Interviewer: A glutamate on a helix of the target, an archaeal exosome protein, sits among the binding loops of a nanobody. Both chains are numbered sequentially, without an antibody scheme.

The target sequence is: MADDRFSVRVHVSAMDDANIVQQALQAWLGEVDIERSSYASHAGPTMMTLSVDLRRKADLRIAWAGLEVRALNTLLGEVVERLDDEGGLHFRVDLDHLVAGRAALAPPGAARSAKVRCKVAVYPGQTAEDRIRDMIEVALKNTR

The starting nanobody is: QVQLQESGGGLVQPGGSLRLSCAASGFTFSKSWMYWVRQAPEKGLEWVSTITARIGRKYYKDSVKGRFTVSRDNAKNTLYLQMNSLKPEDAAQYYCARDSFDDWDDSYRGQGTQVTVSS

How do they meet?

Designer: Every structure and outcome here is a computational prediction, and none comes from an assay. That glutamate is target E81, contacted by the binder's CDR1 and CDR2 loops, while CDR3 lies against the target's strands. The starting nanobody is the current lead until a candidate beats it.

Interviewer: Is complex formation favoured or disfavoured by D to G at position 105, in CDR3?

Designer: Disfavoured, in the prediction. Binder D105 rests against target Y39, and with glycine the binder has no reliable placement. Removing the acidic side chain or loosening the loop could be responsible.

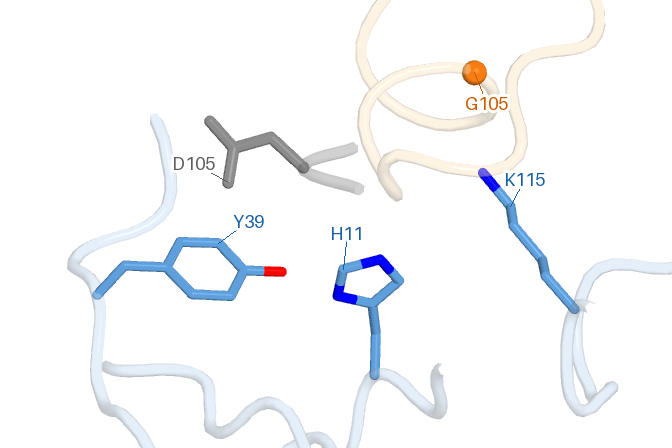
D to G at position 105, laid onto the earlier design's pose, with the old side chain gray, the new residue orange and target H11, Y39 and K115 blue. Throughout, dashed lines are the polar contacts of just the one model drawn; only those that persist from model to model count as bonds in the text.

Interviewer: Should I expect D to E at position 105 to leave binding intact, or change it?

Designer: Expect it to stay intact. Glutamate makes no lasting contact with target Y39, and binder W104 loses its backbone hydrogen bond to target H11. Taken with glycine, this suggests that charge or loop stiffness matters more than touching Y39. The current lead keeps D105.

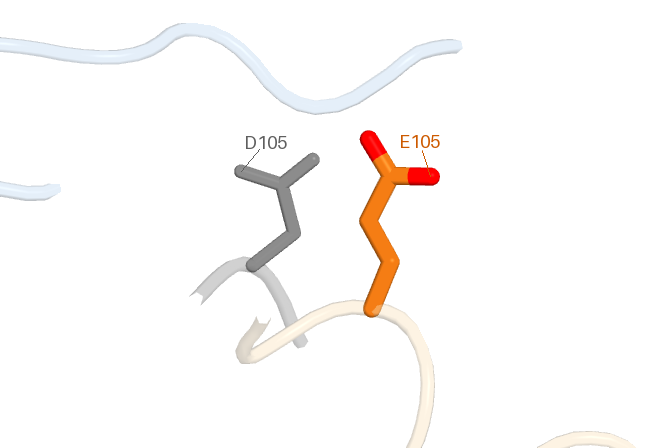
D to E at position 105, with the old binder laid onto the new pose.

Interviewer: Explain briefly how T to M at position 50, in CDR2, changes binding.

Designer: It erodes predicted binding. Binder T50 sits against target P108 and hydrogen-bonds to its backbone. Methionine is longer and has no hydroxyl, which may be why this candidate finds no convincing fit.

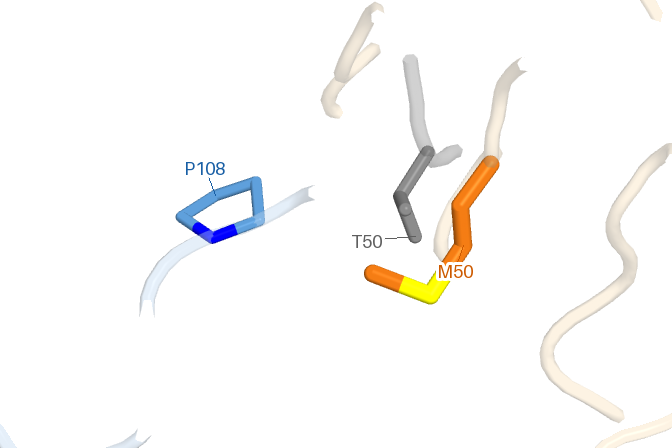
T to M at position 50, with target P108.

Interviewer: Weaker or stronger: the binder with T to Y at position 50?

Designer: Weaker, as modelled, and again the placement is uncertain. Tyrosine has a hydroxyl, but at the end of a large ring. The backbone of target P108 probably suits a short hydrogen-bonding partner, so T50 stays.

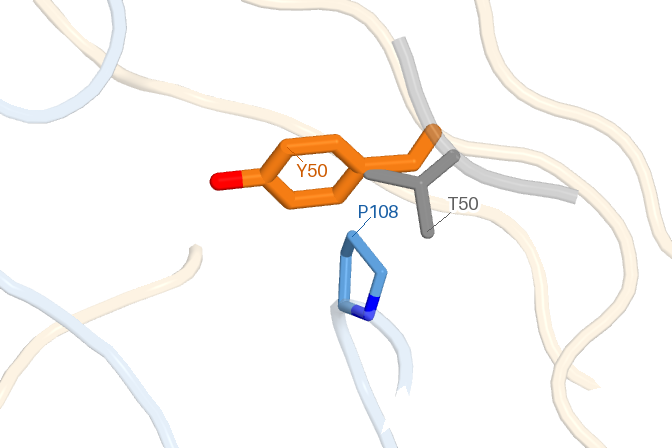
T to Y at position 50, with target P108.

Interviewer: What's the likely effect of F to T at position 101, in CDR3?

Designer: A predicted loss in binding. Binder F101 lies against target strand residues S7, V116 and R117. Threonine presumably cannot cover that surface as a ring does, and no dependable arrangement emerges.

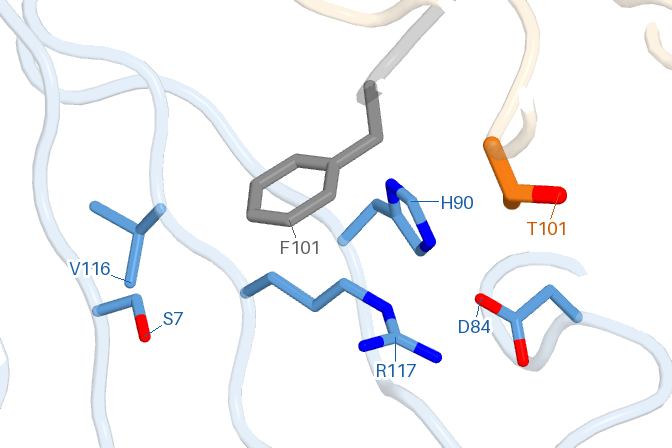
F to T at position 101, laid onto the earlier design's pose, with target S7, D84, H90, V116 and R117.

Interviewer: Does F to R at position 101 favour or disfavour the complex?

Designer: It is predicted to disfavour it, and the new contacts are too uncertain to describe. Arginine is large, but it replaces a flat, nonpolar ring with a flexible cation that target R117 may repel. F101 stays.

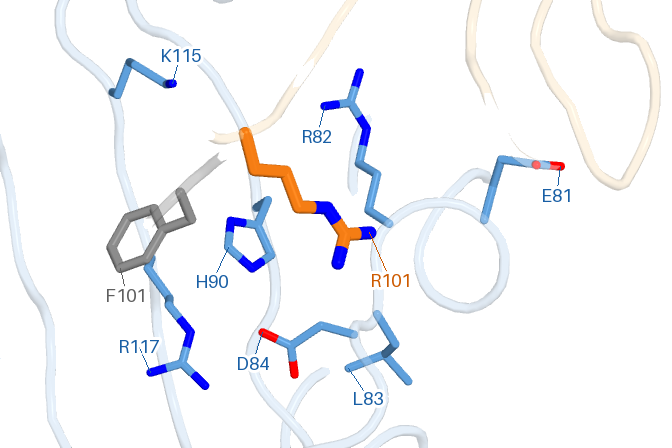
F to R at position 101, with target residues including D84, H90, K115 and R117.

Interviewer: Does W to P at position 104, in CDR3, leave binding intact or change it?

Designer: It changes predicted binding greatly for the better, and this candidate becomes the current lead. Tryptophan lies against target R9, H11 and K115, with a backbone hydrogen bond to H11. Proline instead meets target H11 and Y39, while binder D105 leaves Y39 to form salt bridges with target R92 and K115. Proline's constrained backbone may shape the loop so that the neighbouring acid reaches those positive charges.

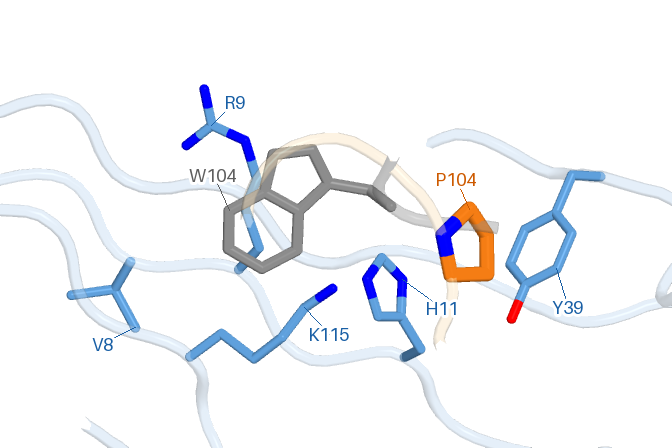
W to P at position 104, with target V8, R9, H11, Y39 and K115.

Interviewer: What does D to E at position 99, in CDR3, do?

Designer: It leaves computed binding as is. Either acid forms a salt bridge with target R92, so the pairing seems to tolerate the extra length. The current lead keeps D99.

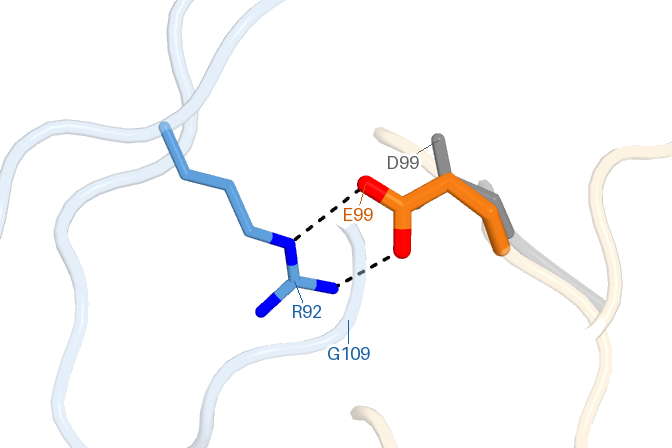
D to E at position 99, with target R92 and G109.

Interviewer: Is the binder weaker or stronger with F to Y at position 101?

Designer: Predicted to be weaker. In the current lead, F101 covers target S7, V8, R9, K115, V116 and R117. Tyrosine keeps most of that but trades V8 for H90. Its hydroxyl may shift the ring or be costly to bury, so phenylalanine remains.

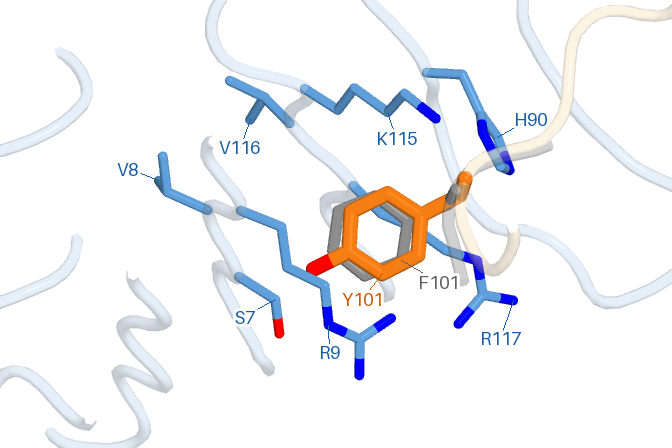
F to Y at position 101, with target S7, V8, R9, H90, K115, V116 and R117.

Interviewer: What is likely to follow from S to E at position 100, in CDR3?

Designer: No real change is predicted. This position hydrogen-bonds to target K115 through its backbone, which glutamate does too. Binder T52 loses its hydrogen bond to target E81 at no evident cost. S100 stays.

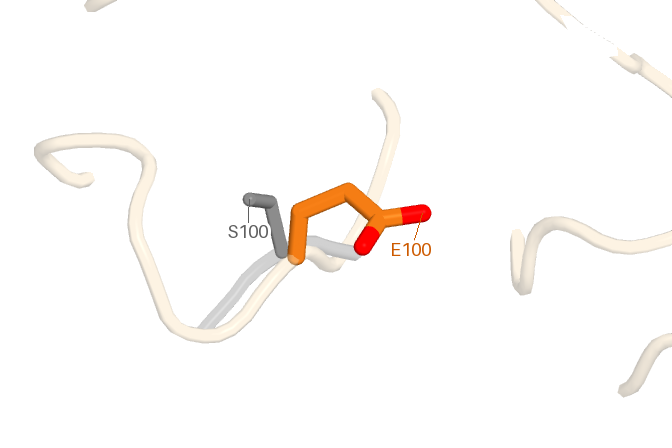
S to E at position 100.

Interviewer: Is complex formation favoured or disfavoured by R to Q at position 57, in CDR2?

Designer: Neither; modelled formation is about the same. Arginine touches target E78 and forms a salt bridge with it, whereas glutamine leans on target E81. Either the bridge contributes little or the new contact compensates. R57 stays.

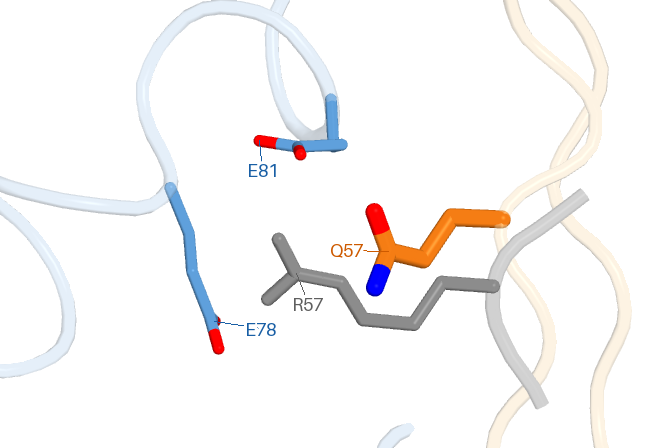
R to Q at position 57, with target E78 and E81.

Interviewer: Should I expect T to D at position 52, in CDR2, to preserve binding or alter it?

Designer: Expect it to be roughly preserved. Threonine hydrogen-bonds to target E81, while aspartate puts a negative charge against that same acid. The contacts don't explain why this is tolerated. The current lead is unchanged.

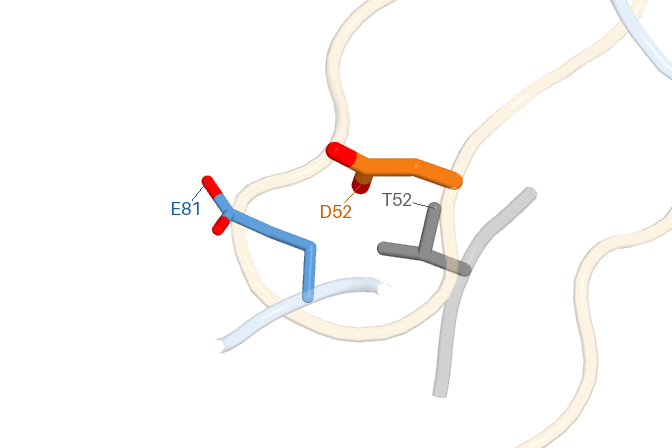
T to D at position 52, with target E81.

Interviewer: Explain how K to Y at position 31, in CDR1, affects binding.

Designer: It boosts predicted binding, and Y31 joins P104 in the current lead. Lysine touches target D85 and forms a salt bridge with it. Tyrosine gives up the bridge but spans target D84 and D85, and binder T28 now rests on D85 and hydrogen-bonds to it. Broader coverage of this acidic loop apparently outweighs the packing that binder W33, Y35 and W47 lose along target P107 to G109.

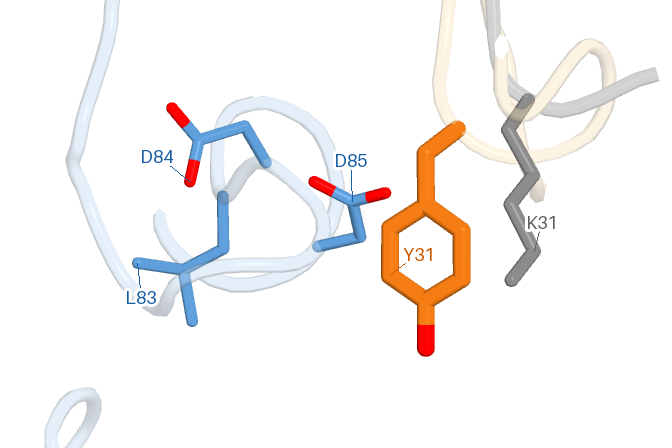
K to Y at position 31, with target L83, D84 and D85.

Interviewer: Weaker or stronger with W to F at position 33, in CDR1?

Designer: Far weaker, by prediction. Tryptophan lies against target R82 and hydrogen-bonds to the backbone of target E81. Phenylalanine touches both but has no ring NH to donate. Binder T28 also lets go of target D85, and contacts around target P108 rearrange. The missing hydrogen bonds plausibly drive the loss, and W33 stays.

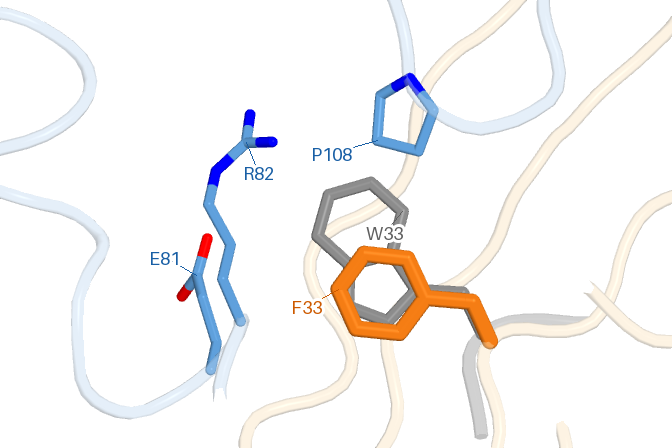
W to F at position 33, with target E81, R82 and P108.

Interviewer: What's the likely effect of A to R at position 53, in CDR2?

Designer: A large loss in predicted binding. Alanine only grazes target E81. Arginine gains a hydrogen bond to the backbone of target L83, but binder T28 loses target D85 and binder Y31 loses target D84. New contacts from binder Y35 and W47 along target P107 to G109 do not appear to compensate.

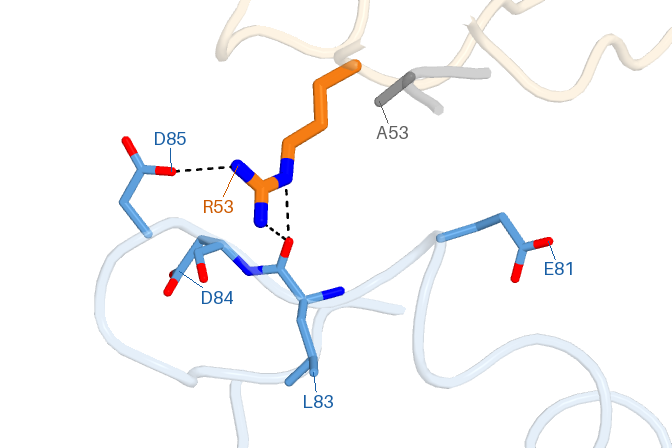
A to R at position 53, with target E81, L83, D84 and D85.

Interviewer: Is the complex favoured or disfavoured by A to F at position 53?

Designer: Strongly disfavoured, as computed. The ring merely brushes target L83, and the same T28 and Y31 contacts vanish while packing grows around target P108. Since charged and nonpolar substitutions fare alike, I infer that bulk here pushes CDR1 off the acidic loop. A53 stays.

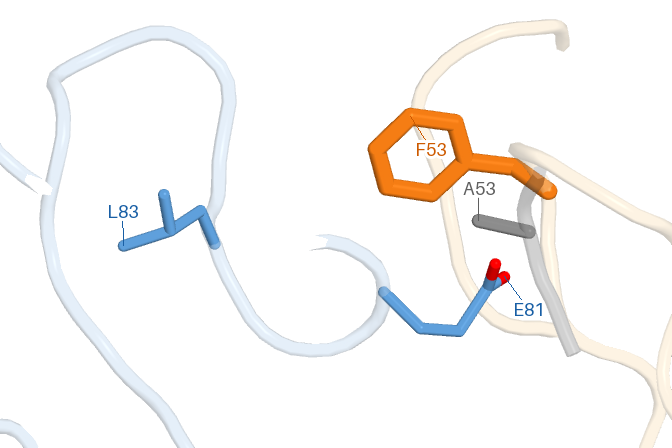
A to F at position 53, with target E81 and L83.

Interviewer: Does T to S at position 52 leave binding intact, or change it?

Designer: It changes modelled binding for the better, and S52 enters the current lead. Serine keeps the hydrogen bond to target E81 without threonine's packing against it. Binder W33 and Y35 take over from W47 and Y59 on target P108, and Y35 also reaches target G109, although binder T28 sits less closely on target D85. Dropping a methyl group may give the surfaces room to settle, without the like charge that aspartate brings.

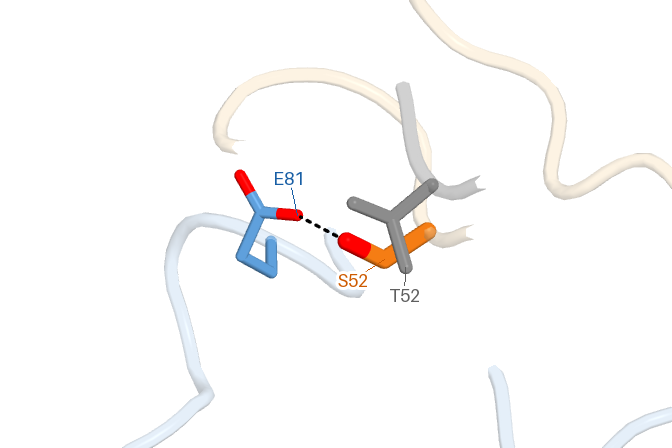
T to S at position 52, with target E81.

Interviewer: Briefly, how does R to N at position 54, in CDR2, affect binding?

Designer: It erodes predicted binding, so R54 stays. Arginine hydrogen-bonds to the backbones of target V80 and L83, and its own backbone bonds to target E81. Asparagine, probably too short, holds no steady contact. Binder W33 and Y35 also slip off target P108, and a new salt bridge from binder R57 to target E81 seems insufficient to offset this.

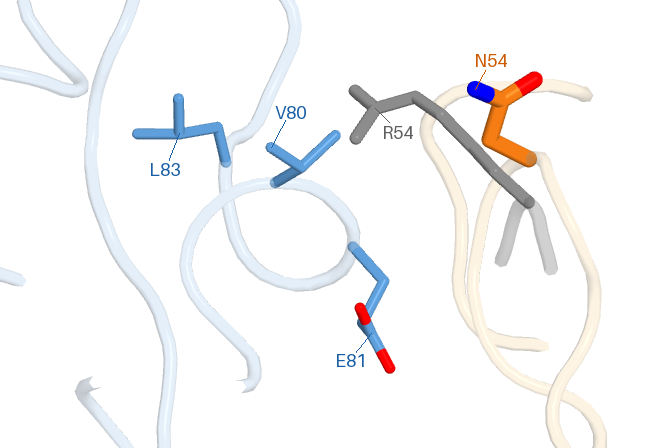
R to N at position 54, with target V80, E81 and L83.

Interviewer: Which design is best overall?

Designer: The one combining W to P at position 104, K to Y at position 31 and T to S at position 52. It is predicted to bind far better than the starting nanobody, with a confidently modelled interface.

Its sequence is: QVQLQESGGGLVQPGGSLRLSCAASGFTFSYSWMYWVRQAPEKGLEWVSTISARIGRKYYKDSVKGRFTVSRDNAKNTLYLQMNSLKPEDAAQYYCARDSFDDPDDSYRGQGTQVTVSS

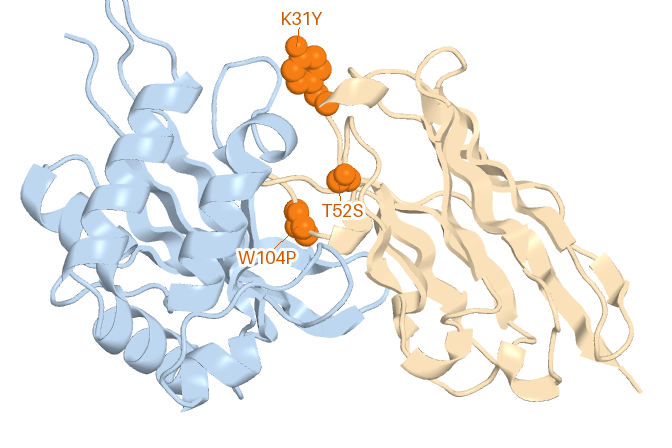
The whole final complex, with the target pale blue, the binder pale orange and the side chains that differ from the start as orange spheres.

Interviewer: What does this target want from a binder?

Designer: Around target E81, the predictions favour hydrogen bonds, many involving backbone, from binder W33, a small S52 and a long R54, with position 53 kept tiny. On the target's acidic D84 and D85, they favour tyrosine at binder position 31, supported by T28. Beside target P108, they favour the short, polar binder T50.

On the target's strands, they favour phenylalanine at binder position 101, proline at 104, and acids at 99 and 105 facing target R92. Binder positions 57 and 100 tolerate the substitutions tried.

They argue against bulk at binder positions 50 and 53, glycine at 105, shortening R54, and even conservative aromatic swaps at 33 and 101.